# Fitting a minibinder to a YopT-type peptidase domain

The binder covers a mostly helical surface on a peptidase C58 YopT-type domain-containing protein from Gammaproteobacteria. Leucines and tyrosines run through this patch, with charged and polar side chains around them.

Target sequence: MSIRALAEEHGGKRTNKFNQSKGLSQNWRHLIPESQGGVCGGLSLMWLSSRKSGLTQNVFEKRYAEPLFKYAERASQLGANNCLGGHQGIDNVANTLGLNKGSAKVTVSNTGMPKWIVKGPSKYVFIAVNGHAVAAEISGKVVNFFDPNYGQFKFPDTLKFVLFMQDYLTITNQTAAFLKFYR

Starting binder, 63 residues: MKYTKKEQIKIGAEEFLEMLKEMHSDGATLEEIKDITKMFFQRPGELTRKRKKVLEKFEKENA

Predicted starting complex, target first:
Amino acid sequence: MSIRALAEEHGGKRTNKFNQSKGLSQNWRHLIPESQGGVCGGLSLMWLSSRKSGLTQNVFEKRYAEPLFKYAERASQLGANNCLGGHQGIDNVANTLGLNKGSAKVTVSNTGMPKWIVKGPSKYVFIAVNGHAVAAEISGKVVNFFDPNYGQFKFPDTLKFVLFMQDYLTITNQTAAFLKFYR
Amino acid sequence: MKYTKKEQIKIGAEEFLEMLKEMHSDGATLEEIKDITKMFFQRPGELTRKRKKVLEKFEKENA
Repeated sequence: MSIRALAEEHGGKRTNKFNQSKGLSQNWRHLIPESQGGVCGGLSLMWLSSRKSGLTQNVFEKRYAEPLFKYAERASQLGANNCLGGHQGIDNVANTLGLNKGSAKVTVSNTGMPKWIVKGPSKYVFIAVNGHAVAAEISGKVVNFFDPNYGQFKFPDTLKFVLFMQDYLTITNQTAAFLKFYR
Repeated sequence: MKYTKKEQIKIGAEEFLEMLKEMHSDGATLEEIKDITKMFFQRPGELTRKRKKVLEKFEKENA
């Protein structure tokens, strides 16, 4: 079952298609030599910054997405030990992207983590799983979810998102690691 | 690799300039660049002030 079909099963809808492997020019990848595992983290933080600034559609346009991703990766490499090399590194990148540090939830289960996303103290949520990073914006009842491999999805209420996210972790065979809450 | 706060600010401003150049080369207008880069000004501080100066100079040079 595709991630798009899973979202639709839970009342969600893909609002923007995006795939970091297909949606960007291949040329930028050779300019960021240590971008392999770190691209999804930088992309997820960039997406949160764009949501905070109200520029959500623009970051999917090719003329913005490639330069923004290059910037996010270079800032991550130079401003932290590596793109996702620790909590301080992630916070440093978020700060350079205009996000204000809030709190973190380090120990979560796959069943509990989606509940903490929607019940947490902040609107902008960086979501770390084993080997991948995604993000969510909570706007009242509405949840916008971004996965750098699949795009942006909108859920009409937080319960539908929680059920989707629990199944997402199962289907993608991923393990919750931590959440970071930004303002 | 470890960078001081001052080094991070300098690098952040330099990479911001490279980002502006790439957006412009990819077809974004100066007005579009000004709009999309608002996200980099959301947090007050020295880096934001440097980025604003970088953008102002870039706009003047490419007007």

Binder helix 1 lies along target P67, Y71, R74 and L78. Helix 2 covers target L55, V59, Y64 and L68, and the following loop and helix 3 reach target N95 through G98.

All structures and binding effects here are computed, not measured. Each mutant is built on and compared with the reference, the best design so far. Mutations always name binder residues.

## 1. Q8K/R51L

What happens when helix 1 gains a lysine and helix 3 loses an arginine? With Q8K/R51L, computed binding goes up sharply. Q8 rested against target G79, whereas the longer K8 lies on L78 and hydrogen-bonds to N81. R51 hydrogen-bonded to target Y71 and the T96 backbone, while L51 only grazes Y71. Binder Q42 also gains a hydrogen bond to the target's L97 backbone. Either mutation could be responsible, and both enter the reference.

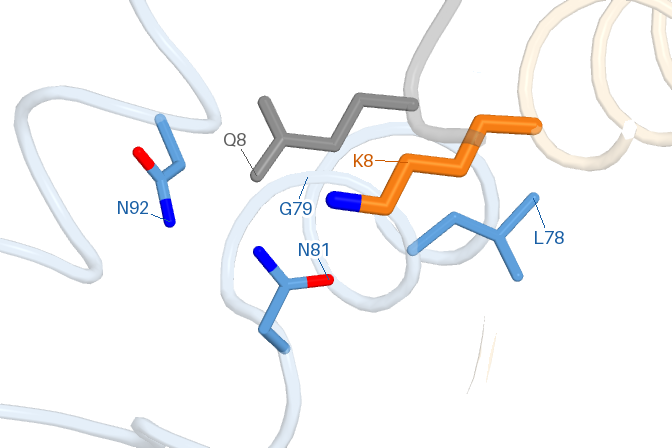
Q8K is shown near target L78, G79 and N81, with the old side chain gray, the new one orange and target residues blue. The close-ups each come from a single predicted structure, whose polar contacts are dashed; the text goes by what most predictions agree on, which may be fewer bonds.

## 2. E32D/D35E

Can two acids on helix 2 trade lengths? E32D/D35E is predicted to be strongly deleterious. E32 formed a salt bridge with target R63 and contacted Q57, but the shorter D32 rests on Y64 instead. D35 hydrogen-bonded to target Q57, while E35 leans on L55. Charge is unchanged, so the reach of these acids probably matters. The reference stays.

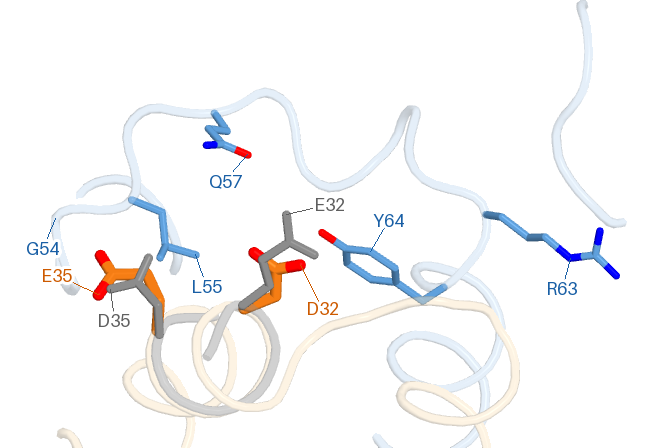
E32D and D35E are shown with target L55, Q57, R63 and Y64.

## 3. E22Q/E32R

What if one glutamate becomes neutral and another positive? E22Q/E32R is predicted to diminish binding greatly, and is dropped. In the reference, E22 lies against target P67 and E32 pairs with R63. The mutant has no reliable placement, so repulsion between binder R32 and target R63 is only a plausible explanation.

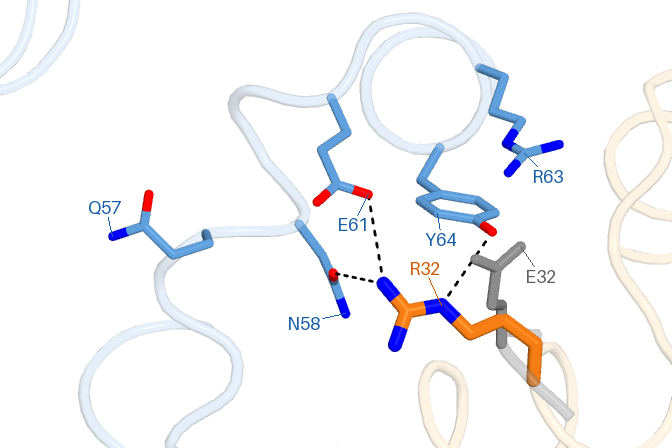
E32R is shown near target Q57, R63 and Y64.

## 4. E32Y/I36F

How does helix 2 fare with two new aromatic rings? Computed binding goes down steeply for E32Y/I36F, leaving the reference unchanged. Tyrosine cannot replace E32's salt bridge to target R63, and phenylalanine is bulkier than I36, which fits against target L55, V59 and Y64. The mutant's position is too uncertain to reveal new contacts.

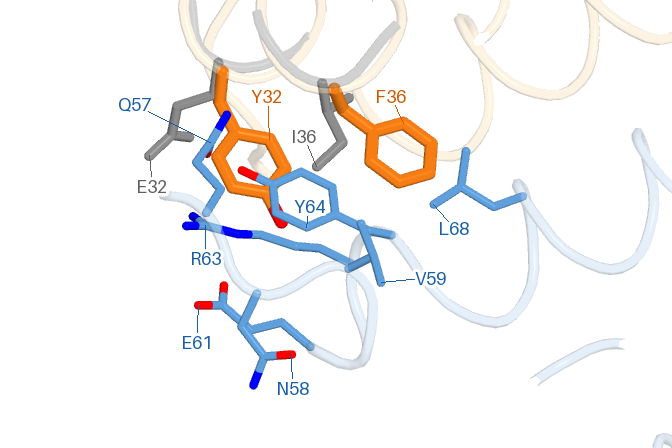
E32Y and I36F are laid onto the reference's pose near target V59, R63, Y64 and L68.

## 5. M23F/L51R

Suppose a ring replaces a methionine and the arginine returns? M23F/L51R is predicted to be highly deleterious. F23 meets the same target residues as M23, namely Y64, P67 and L68. R51 recovers its hydrogen bond to target Y71, while binder Q42 loses contact with L97 and G98. Arginine at 51 has now been on the losing side twice, though never tested alone. Neither mutation is kept.

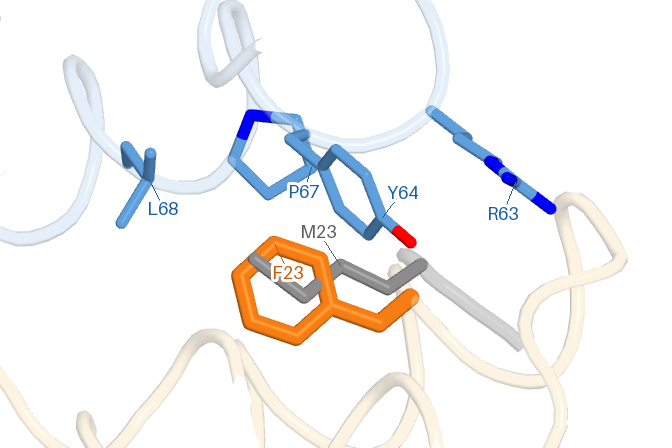
M23F is shown with target Y64, P67 and L68.

## 6. D26N

What does turning an acid into its amide do at the end of helix 1? D26N is predicted to boost binding. D26 lay against target R63 without forming a salt bridge. N26 keeps that contact and adds a hydrogen bond to R63's backbone. An amide can donate a hydrogen bond where a carboxylate cannot, which may explain the gain, even as binder Q42 loses hydrogen bonds to target S53 and L97. N26 joins the reference.

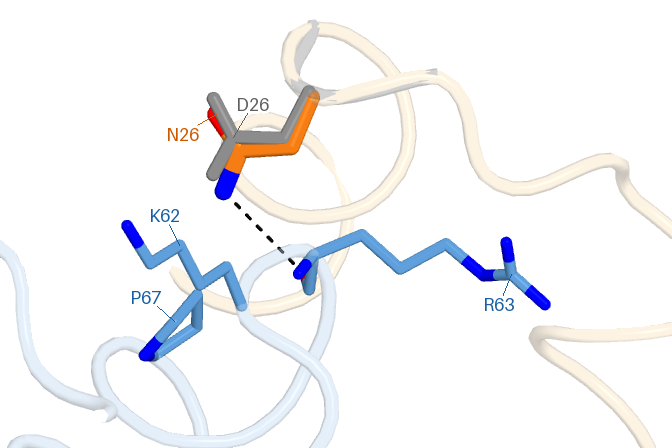
D26N is shown beside target K62, R63 and P67.

## 7. G27P/E32Q

Does an amide suit position 32, together with a proline in the preceding loop? G27P/E32Q is predicted to diminish binding severely, and yields no dependable model of the complex. G27 only brushed target R63, but proline could distort the loop. Glutamine keeps E32's length while removing the charge that paired with R63. Either could be the cause, and both are discarded.

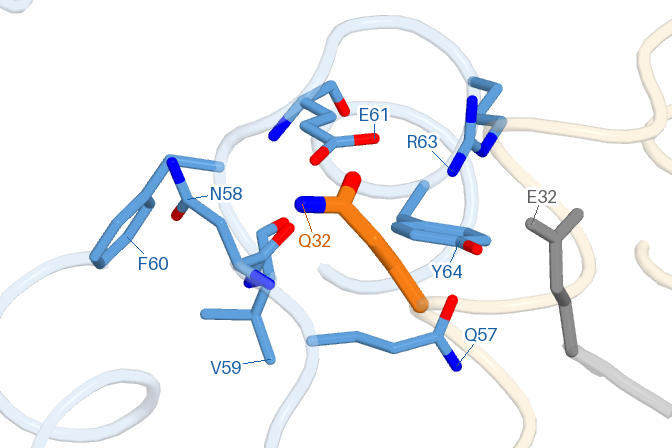
E32Q is laid onto the reference's pose near target Q57, R63 and Y64.

## 8. M39R

What about an arginine in place of helix 2's methionine? Under M39R, computed binding goes down a long way. M39 lightly touches a partly hydrophobic hollow that includes target M46, L55, V59, L68 and L97. R39 hydrogen-bonds to target S50, but binder I36 loses its contact with L55. That hydrogen bond probably cannot pay for placing a charge among these side chains. M39 stays.

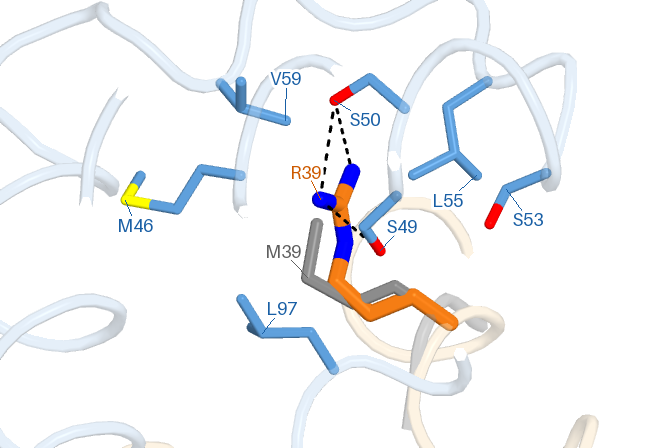
M39R is shown among target M46, S50, L55, V59 and L97.

## 9. E15F/R43K

What follows when a glutamate becomes aromatic and a loop arginine becomes lysine? E15F/R43K is predicted to be beneficial. E15 lay on target Y71 and formed a salt bridge with R74. F15 spreads over Y71, R74 and L78, a surface suited to a ring, while binder E18 takes over the salt bridge. R43 hydrogen-bonded to target N95 and N100; K43 does too, and also reaches the L99 backbone. Their shares of the gain are unknown, and both are carried forward.

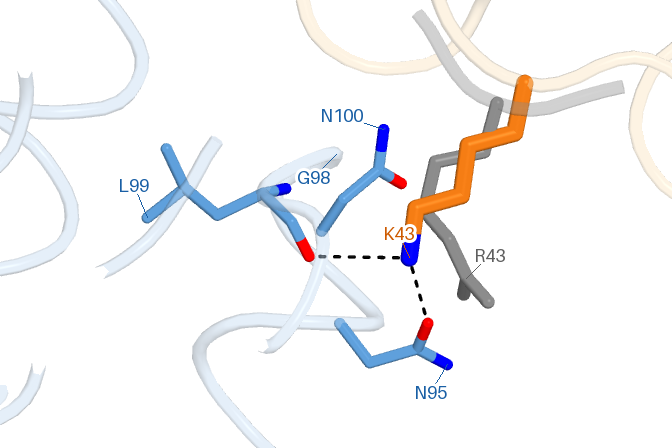
R43K is shown with target N95, G98, L99 and N100.

## 10. I36F

How does phenylalanine at 36 behave by itself? I36F is predicted to diminish binding substantially. I36 sits on target V59 and Y64, and F36 adds L55, N58 and L68. However, binder M39 loses its contact with L68. The ring may crowd the site, so touching more residues need not mean a better fit. The reference keeps I36.

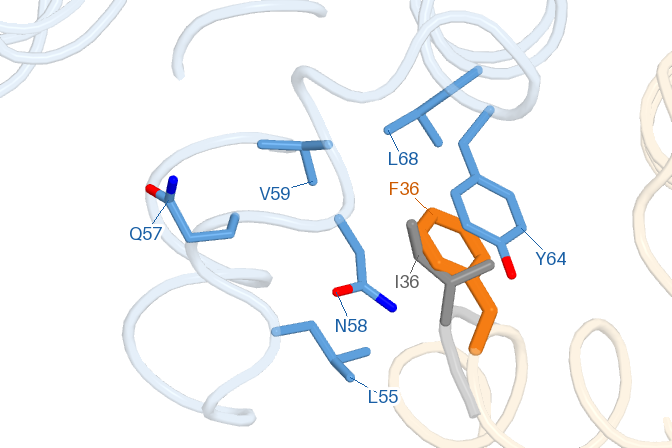
I36F is shown among target L55, N58, V59, Y64 and L68.

## 11. E32R/I36M

And a flexible methionine at 36, with arginine at 32? Computed binding goes down markedly with E32R/I36M. R32 gives up E32's salt bridge to target R63 and only skims N58 and Y64. M36 keeps I36's partners and extends to target N58 and L68. The lost charge pair is a likely contributor, though methionine may also fit poorly. Neither is retained.

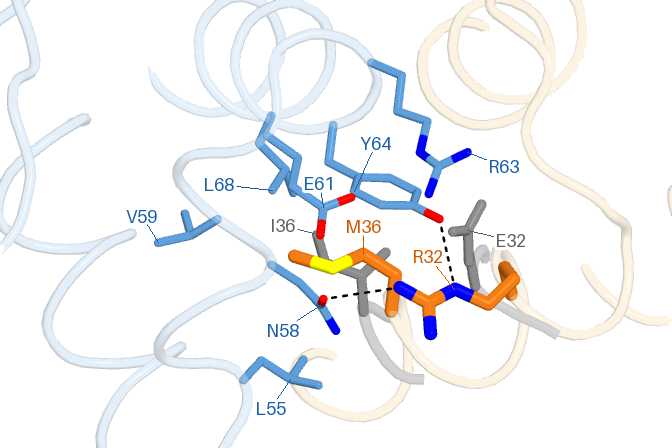
E32R and I36M are shown with target N58, V59, R63, Y64 and L68.

## 12. L51D

Can an acid stand in for the leucine on helix 3? L51D is predicted to be severely deleterious, and the mutant cannot be placed reliably. L51 makes only glancing contact with target Y71, so its contacts do not explain the loss. Given the arginine results, this position may prefer an uncharged, hydrophobic residue, perhaps to support the binder's own fold. L51 remains.

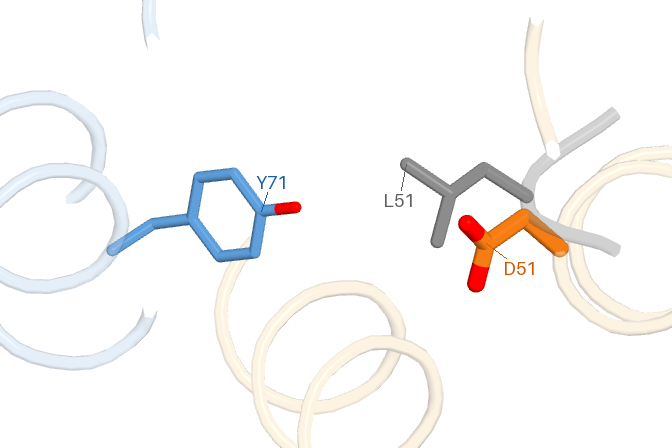
L51D is laid onto the reference's pose beside target Y71.

## 13. A28G/I36A

What if two side chains shrink? For A28G/I36A, computed binding goes down heavily, with no trustworthy arrangement of the complex. A28 lightly touched target R63 and Y64, and I36 packed against V59 and Y64. Glycine may loosen the loop, and alanine may leave a gap at 36. The reference is unchanged.

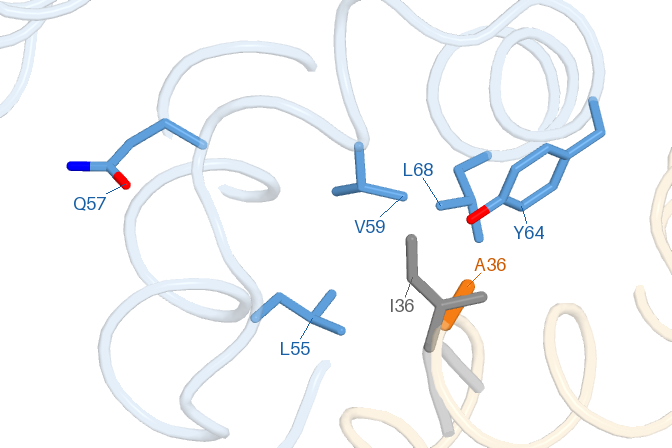
I36A is shown near target L55, V59, Y64 and L68.

## 14. A28I

What if position 28 grows instead? A28I is predicted to diminish binding considerably. I28 presses on target R63 and Y64, which alanine only brushed, but binder M23 loses Y64 and N26 loses its packing against R63. The branched side chain seems to displace useful neighbors, and A28 is kept.

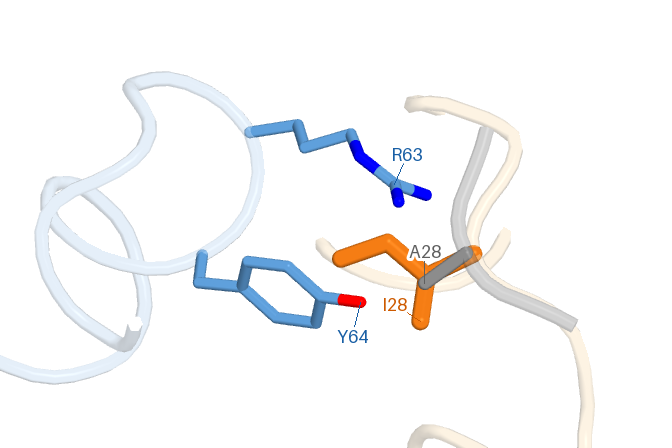
A28I is shown beside target R63 and Y64.

## 15. I11N/E22M

What happens when helix 1 turns polar at one position and nonpolar at another? I11N/E22M is predicted to be deleterious, though less so than the earlier losses. I11 packed against target L78, which N11 hardly reaches. M22 still lies on target P67 and touches K70, but cannot form E22's salt bridge with that lysine. Either loss could matter, and the reference stands.

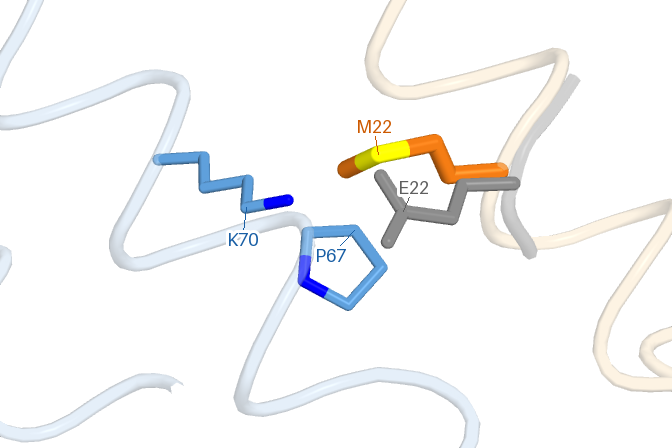
E22M is shown with target P67 and K70.

## What this target wants

The best design is the mutant from trial 9, which carries Q8K/E15F/D26N/R43K/R51L and is predicted to bind far better than the start, with a confidently modelled interface.

Its sequence: MKYTKKEKIKIGAEFFLEMLKEMHSNGATLEEIKDITKMFFQKPGELTRKLKKVLEKFEKENA

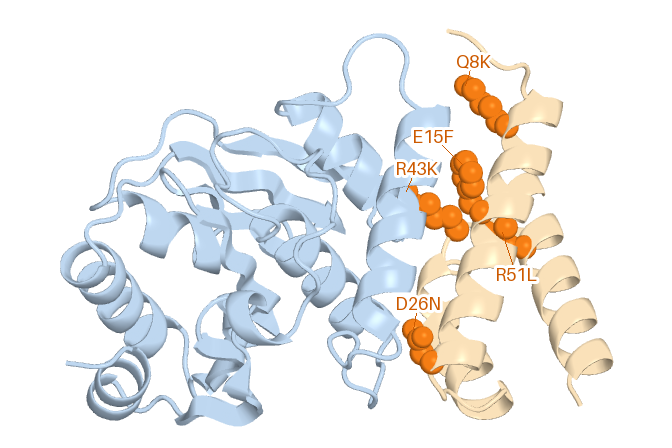
The whole final complex is shown with the target pale blue, the binder pale orange and side chains that differ from the start as orange spheres.

The predictions favor a hydrophobic center. Binder I11 and F15 cover target L78, with F15 also on Y71. Binder M19, M23, I36, M39 and F40 cover the patch formed by target V59, Y64, P67, L68, Y71 and L97. Of these binder residues, M19 and F40 were never varied.

Around that center, they favor matched polar partners. Binder E32, E22 and E18 pair with target R63, K70 and R74 respectively, N26 hydrogen-bonds to the R63 backbone, and K43 reaches N95, L99 and N100. Every mutant lacking E32 fares much worse, although each carries a second mutation. K8, F15, K43 and L51 likewise arrived in pairs, so only N26 has a predicted benefit shown alone.

The clearest things to avoid, by these predictions, are a bulky branched residue at binder position 28, a phenylalanine at 36, an arginine at 39 and an aspartate at 51.